Scientist: The target is a peptidylprolyl isomerase, possibly one domain of a longer protein: MTVTVETLQAGDGQNFPKKGDTVSMHYVGTLLNGNKFDSSRDRGQPFQTKIGVGQVIKGWDEGVPQLSLGQKAKLTCTPDYAYGSRAMGNIIPANSTLIFEVELLKIN

The starting binder is this nanobody: QLQLVESGGGLVQAGGSMRLSCAASRNIDGIFMGWHRQAPGKQRELVAKILLTRIYYADSVKGRFTISRDNTKNTVYLQMNSLKVEDTAVYYCAALEFGKLADYWGQGTQVTVSS

Co-folded model of the target and the binder:
């Protein structure tokens, strides 16, 4: 209920990120109303982070490990799995559900 | 690690203008960049924030301050016009890589507006 993962394109079905792995991914982030607030694809540079260790929003920490290498998925993150009551000015309102189209590009 | 270095602060007369710069140690694409300030005896407050083309300003500075970025120089600017004595504060550059939970902070630059 808190992060929903919908496959858009299958990955390899074999290589999944583990806690502490470094992942590289592309994402497109939108609000529920469809407004795009960010996209790594527009910048042409993948986002990189350690996963499963509390460095990213909970929706990514729990959702991204469910993806196998090469998978594209839609992650829907309720506010408590995103930024919660923290507003980013008028860019991301407080208590926003965030939707991400994520592509897992690399593990380690 | 992302390192942030502010510059451009100093003393200015009320009604004057000043431009602050924040240089980042790496590419700032996809990073929420912003300016906060802390006046003596007060809590730190958000002044302005920018991601891509979307911009936020605190009501107290709207119409007087302009945030901008130059991604080729990994730098964010705060143009401050029509300065008031109440704008006196230490100004901090802040960055939040989207998806991440913790902000990066610069060490701050003092802005003093005299009457």

What does the site look like?

Colleague: It is a largely aromatic pocket, with target Tyr27, Phe37 and Phe47 on strands and Trp60 and Tyr83 in helices. Target loops add hydrophobic Val56, Ile57, Met88, Ile91 and Ile92, while Asp38, Arg43 and Arg86 supply charge. Numbering runs sequentially along each chain, without an antibody scheme. All structures and binding effects here are computed, not measured.

Scientist: Each variant is built on the best design so far, the incumbent, and compared with it. How do F32Y in CDR1 and G99F in CDR3 fare?

Colleague: The pair ranks worse. It adds a hydroxyl to one ring and puts another ring in place of a flexible glycine. Neither the start nor this variant can be placed reliably on the target, so contacts offer no explanation.

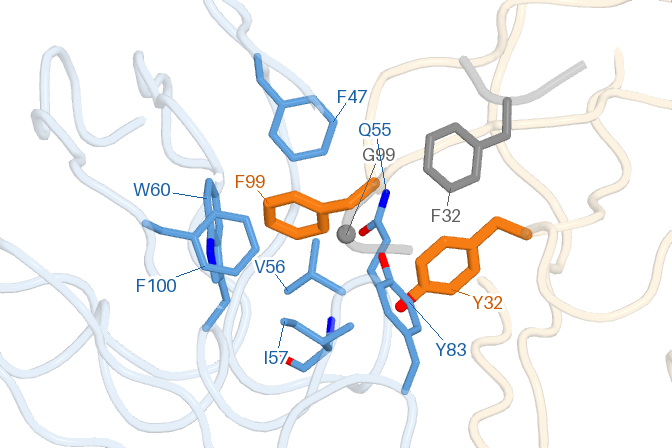
G99F and F32Y are shown with target Phe47, Val56, Ile57, Trp60 and Tyr83, with old side chains gray, new ones orange and target residues blue. Dashes in these pictures mark polar contacts in a single prediction; some don't hold up in repeat predictions, and the text doesn't count them.

Scientist: What about L52F in CDR2 with D103N in CDR3?

Colleague: Together they are predicted to weaken binding. A leucine becomes a larger aromatic and an aspartate loses its charge, but with no dependable pose I cannot blame either.

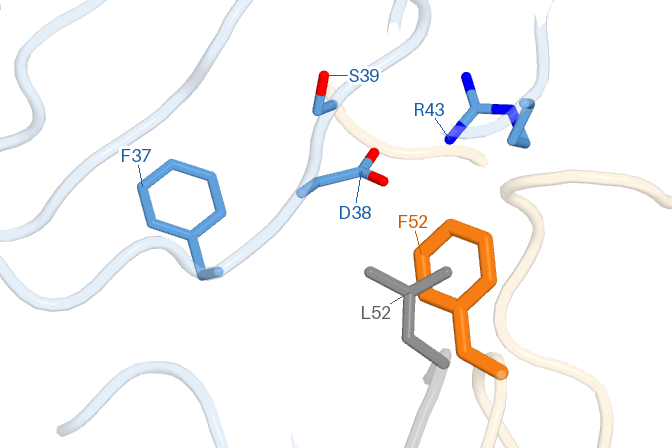
L52F is shown beside target Phe37, Asp38, Ser39 and Arg43.

Scientist: And D29E alone, in CDR1?

Colleague: It is predicted to be damaging. The acid keeps its charge and reaches one methylene further, though what it meets is unresolved.

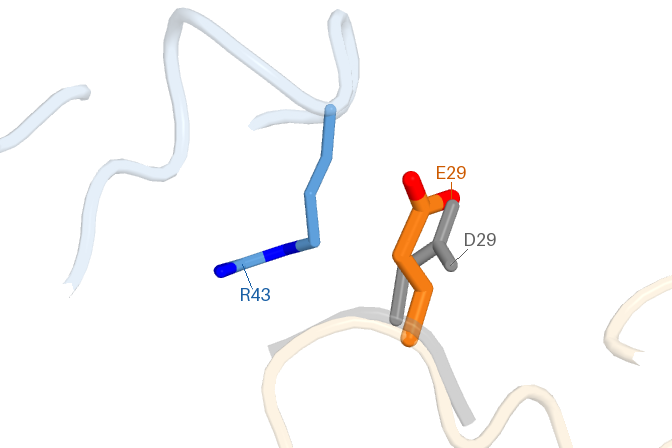
D29E appears with target Arg43.

Scientist: What happens with D29I plus R54F in CDR2?

Colleague: The modelled interaction gets weaker. Both substitutions exchange charge for hydrophobic bulk, and the nanobody still has no settled orientation.

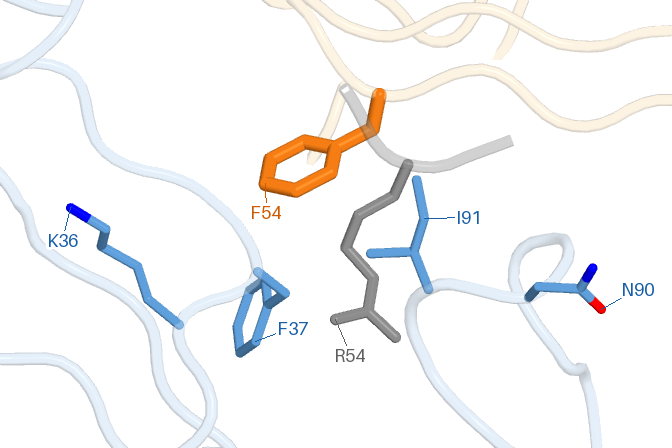
R54F is drawn with target Lys36, Phe37, Asn90 and Ile91.

Scientist: Suppose R54F comes with F32W instead?

Colleague: That also ranks worse, again with uncertain placement. R54F is common to both variants but never appears alone, so the larger ring at binder position 32 could also be responsible.

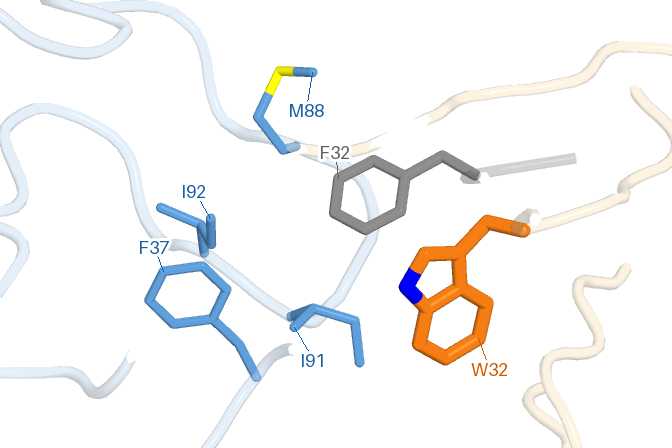
F32W is shown among target Phe37, Met88, Ile91 and Ile92.

Scientist: What does Y56G do in CDR2?

Colleague: It is predicted to weaken binding. Glycine removes the aromatic side chain and loosens the backbone. Either might matter, but the geometry is too uncertain to tell.

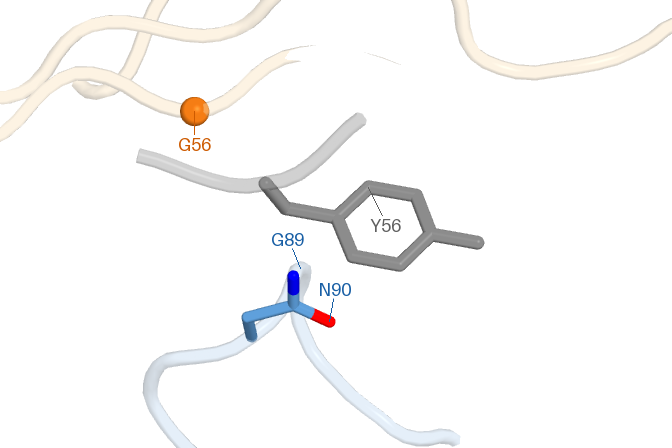
Y56G appears beside target Gly89 and Asn90.

Scientist: How about N27Y in CDR1 with R54L?

Colleague: This combination is predicted to be damaging. An amide becomes a phenol and a cation becomes aliphatic, with no trustworthy contacts to interpret.

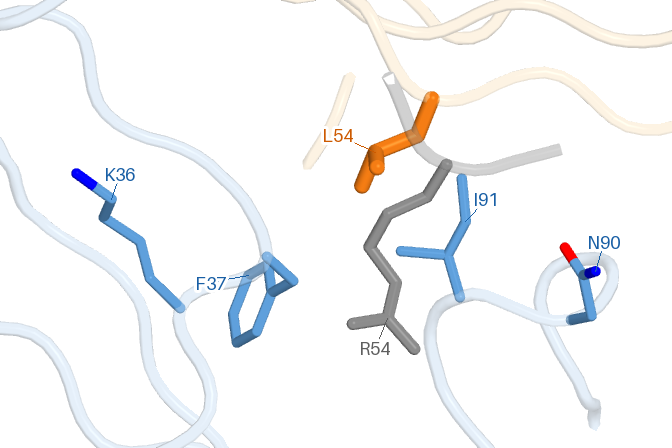
R54L is shown with target Lys36, Phe37, Asn90 and Ile91.

Scientist: And F98Y in CDR3?

Colleague: It ranks worse. An added hydroxyl can be costly if buried without a partner, although that is conjecture without a reliable pose.

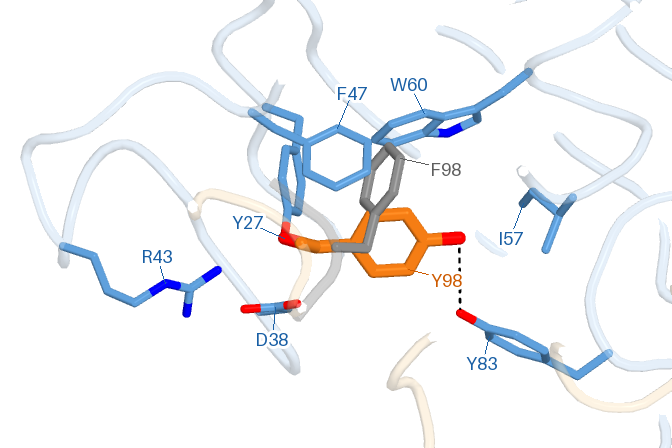
F98Y is shown near target Tyr27, Asp38, Trp60 and Tyr83, with the old binder laid onto the new pose.

Scientist: What comes of G30Q in CDR1 and L101K in CDR3?

Colleague: The modelled interaction gets weaker. One loop loses a glycine and the other swaps a hydrophobic residue for a cation. The binding mode stays undefined, leaving the cause open.

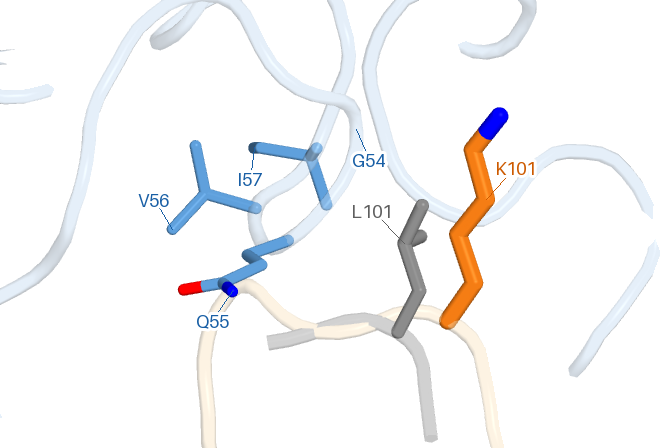
L101K is drawn beside target Gly54, Gln55, Val56 and Ile57.

Scientist: And I55M in CDR2 together with L101F?

Colleague: They rank worse, so the start remains the incumbent. Both side chains stay hydrophobic but change shape, and no credible pose shows why that matters.

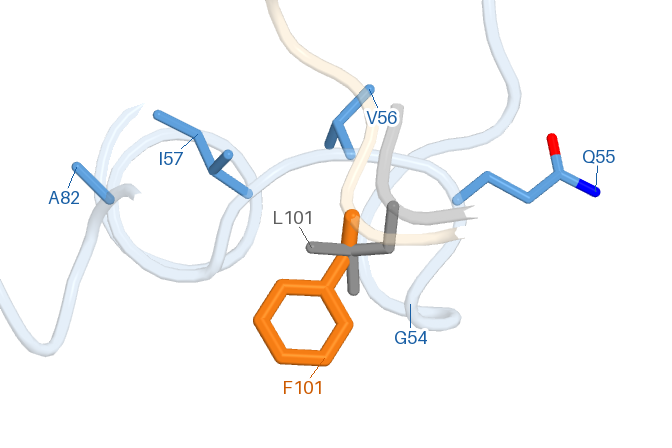
L101F appears with target Gln55, Val56, Ile57 and Ala82.

Scientist: What about L52H?

Colleague: It is predicted to be advantageous, and this variant becomes the incumbent. Whereas the leucine's contacts are unknown, binder His52 sits in a well-defined complex, hydrogen bonding to target Asp38 and resting against target Arg43. Histidine offers a flat ring with polar nitrogens, which plausibly suits this charged patch. Neither leucine nor the phenylalanine in the earlier pair could form that side-chain bond.

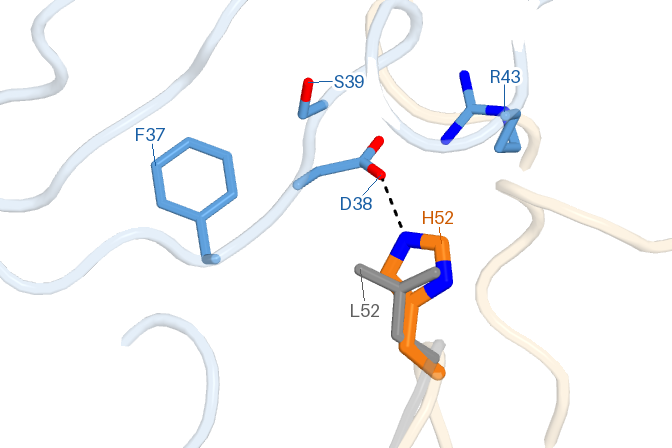
L52H is shown with target Phe37, Asp38, Ser39 and Arg43.

Scientist: With His52 carried forward, how do E97Y and L101A in CDR3 fare?

Colleague: They rank far worse and are dropped. In the incumbent, binder Glu97 lies against target Phe47. Binder Leu101 contacts target Gln55, Val56 and Ile57, while its backbone hydrogen bonds to the Gln55 backbone and to target Arg86. The variant no longer has a reliable placement. Alanine may cover too little of that loop, or tyrosine may crowd its surroundings, but the effects cannot be separated.

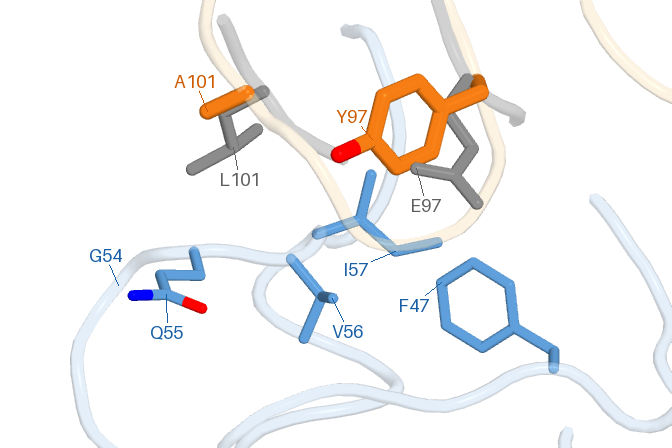
L101A and E97Y are shown near target Phe47, Gln55, Val56 and Ile57, with the variant laid onto the earlier design's pose.

Scientist: What does F98V do?

Colleague: The modelled interaction gets much stronger, and Val98 joins His52 in the incumbent. Binder Phe98 reaches into the pocket, touching target Tyr27, Phe37, Trp60, Tyr83, Ile92, Leu98 and Phe100. Valine touches only target Tyr27 and Asp38.

Elsewhere, binder Asp29 gains a salt bridge to target Arg43 while approaching the like-charged Asp38, and binder Lys49 meets target Ile91. Binder Leu101 loses its backbone bond to target Gln55. The reduced pocket contact does not itself explain the gain. Perhaps a smaller residue lets the surrounding loops seat more comfortably, which would also fit the result for tyrosine.

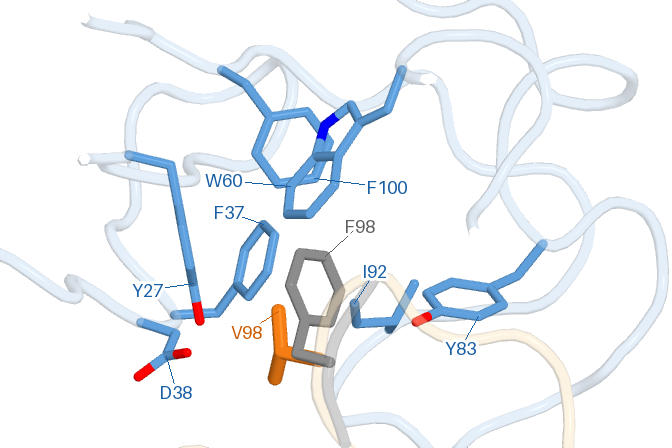
F98V is drawn among target Tyr27, Phe37, Asp38, Trp60 and Tyr83.

Scientist: How about L51F and Y56D, both in CDR2?

Colleague: They are predicted to be severely damaging, so the incumbent stands. Binder Leu51 nestles against target Phe37 and Ile91, whereas phenylalanine keeps Ile91 but trades Phe37 for Asp38. Binder Tyr56 rests on target Gly89, while aspartate only grazes Gly89 and Asn90.

The wider interface shifts too. Binder Asp29 loses both its salt bridge and its closeness to target Asp38, binder Lys49 leaves target Ile91, and binder Leu101 regains its backbone bond to target Gln55. Poorer CDR2 packing is a reasonable inference, though either substitution could be responsible.

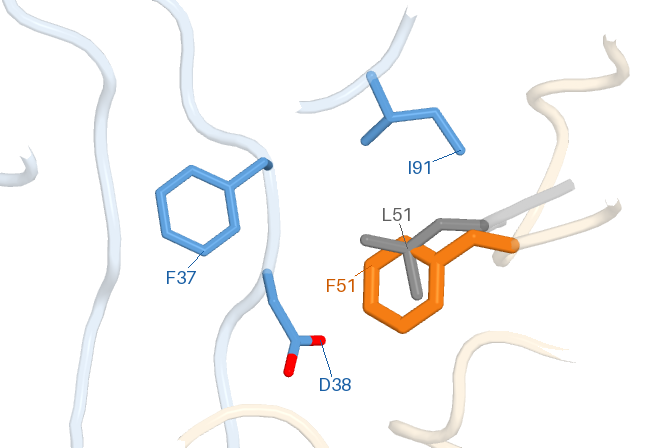
L51F appears beside target Phe37, Asp38 and Ile91.

Scientist: And R54A with L101V?

Colleague: This pair is predicted to strengthen binding, and both enter the incumbent. Binder Arg54 hydrogen bonds to the backbone of target Lys36 and contacts Phe37 and Ile91, of which alanine retains only Ile91. Binder Val101 keeps leucine's contacts with target Val56 and Ile57, adds packing and a backbone-to-backbone bond with Gln55, and gives up the backbone bond to Arg86.

The shorter branched side chain may let the backbones approach while preserving hydrophobic cover, and alanine may spare the cost of immobilising an arginine. Neither appears alone, so the credit belongs to the pair.

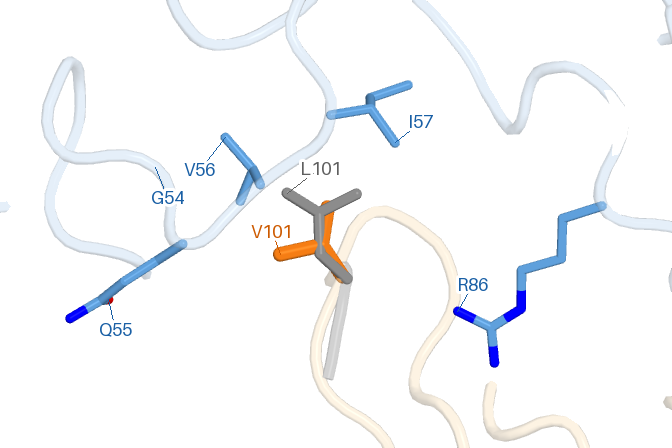
L101V is shown with target Gln55, Val56, Ile57 and Arg86.

Scientist: What about D29Q?

Colleague: It is predicted to be tolerated, ranking about the same, and the incumbent keeps Asp29. That aspartate packs against target Arg43 and forms a salt bridge with it, but also lies near the negative target Asp38. Neutral glutamine only brushes Arg43. Losing attraction and repulsion together may roughly cancel.

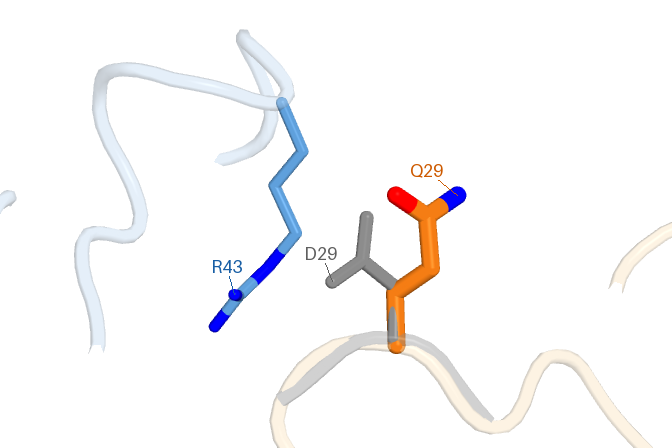
D29Q is drawn beside target Arg43.

Scientist: Which design ranks best overall?

Colleague: The one carrying L52H, R54A, F98V and L101V. It ranks far better than the start and has a confidently predicted interface. Its sequence is: QLQLVESGGGLVQAGGSMRLSCAASRNIDGIFMGWHRQAPGKQRELVAKILHTAIYYADSVKGRFTISRDNTKNTVYLQMNSLKVEDTAVYYCAALEVGKVADYWGQGTQVTVSS

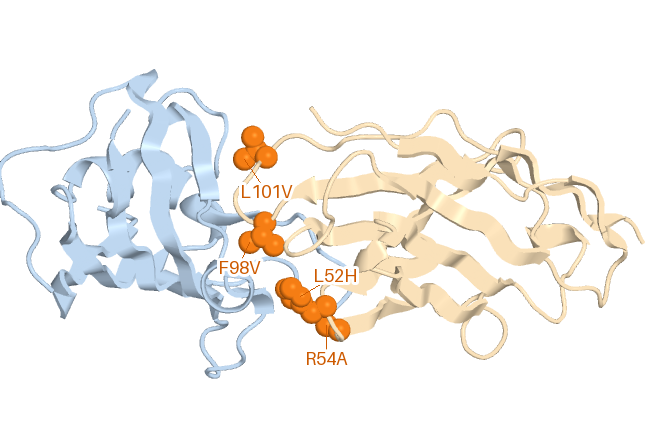
The whole final complex shows the target in pale blue and the binder in pale orange, with side chains that differ from the start as orange spheres.

Scientist: So what does this target want from a binder?

Colleague: The predictions favor a CDR3 with compact hydrophobic side chains and an accessible backbone. Binder Val98 meets target Tyr27 and Asp38, while binder Val101 lies along target Gln55 to Ile57. The backbones of binder Gly99 and Val101 pair with those of target Ile57 and Gln55, respectively, and those of binder Gly99 and Lys100 bond to target Tyr83. Around them, binder Leu96 contacts target Tyr83 and Met88, binder Glu97 touches target Phe47, and binder Asp103 forms a salt bridge with target Arg86.

Outside CDR3, they favor a hydrogen-bonding histidine at binder position 52, facing target Asp38. Binder Phe32, Leu51, Ala54 and Tyr56 provide nonpolar or aromatic cover for the target loop from Met88 to Ile92. The salt bridge from binder position 29 appears dispensable.

The predictions discourage an aromatic ring at binder position 98, despite the aromatic pocket, and stripping the ring from position 56. Variants with phenylalanine at binder position 51, 52, 54, 99 or 101 also rank worse, as do those with lysine or alanine at 101, but those warnings are less certain because each comes from paired substitutions.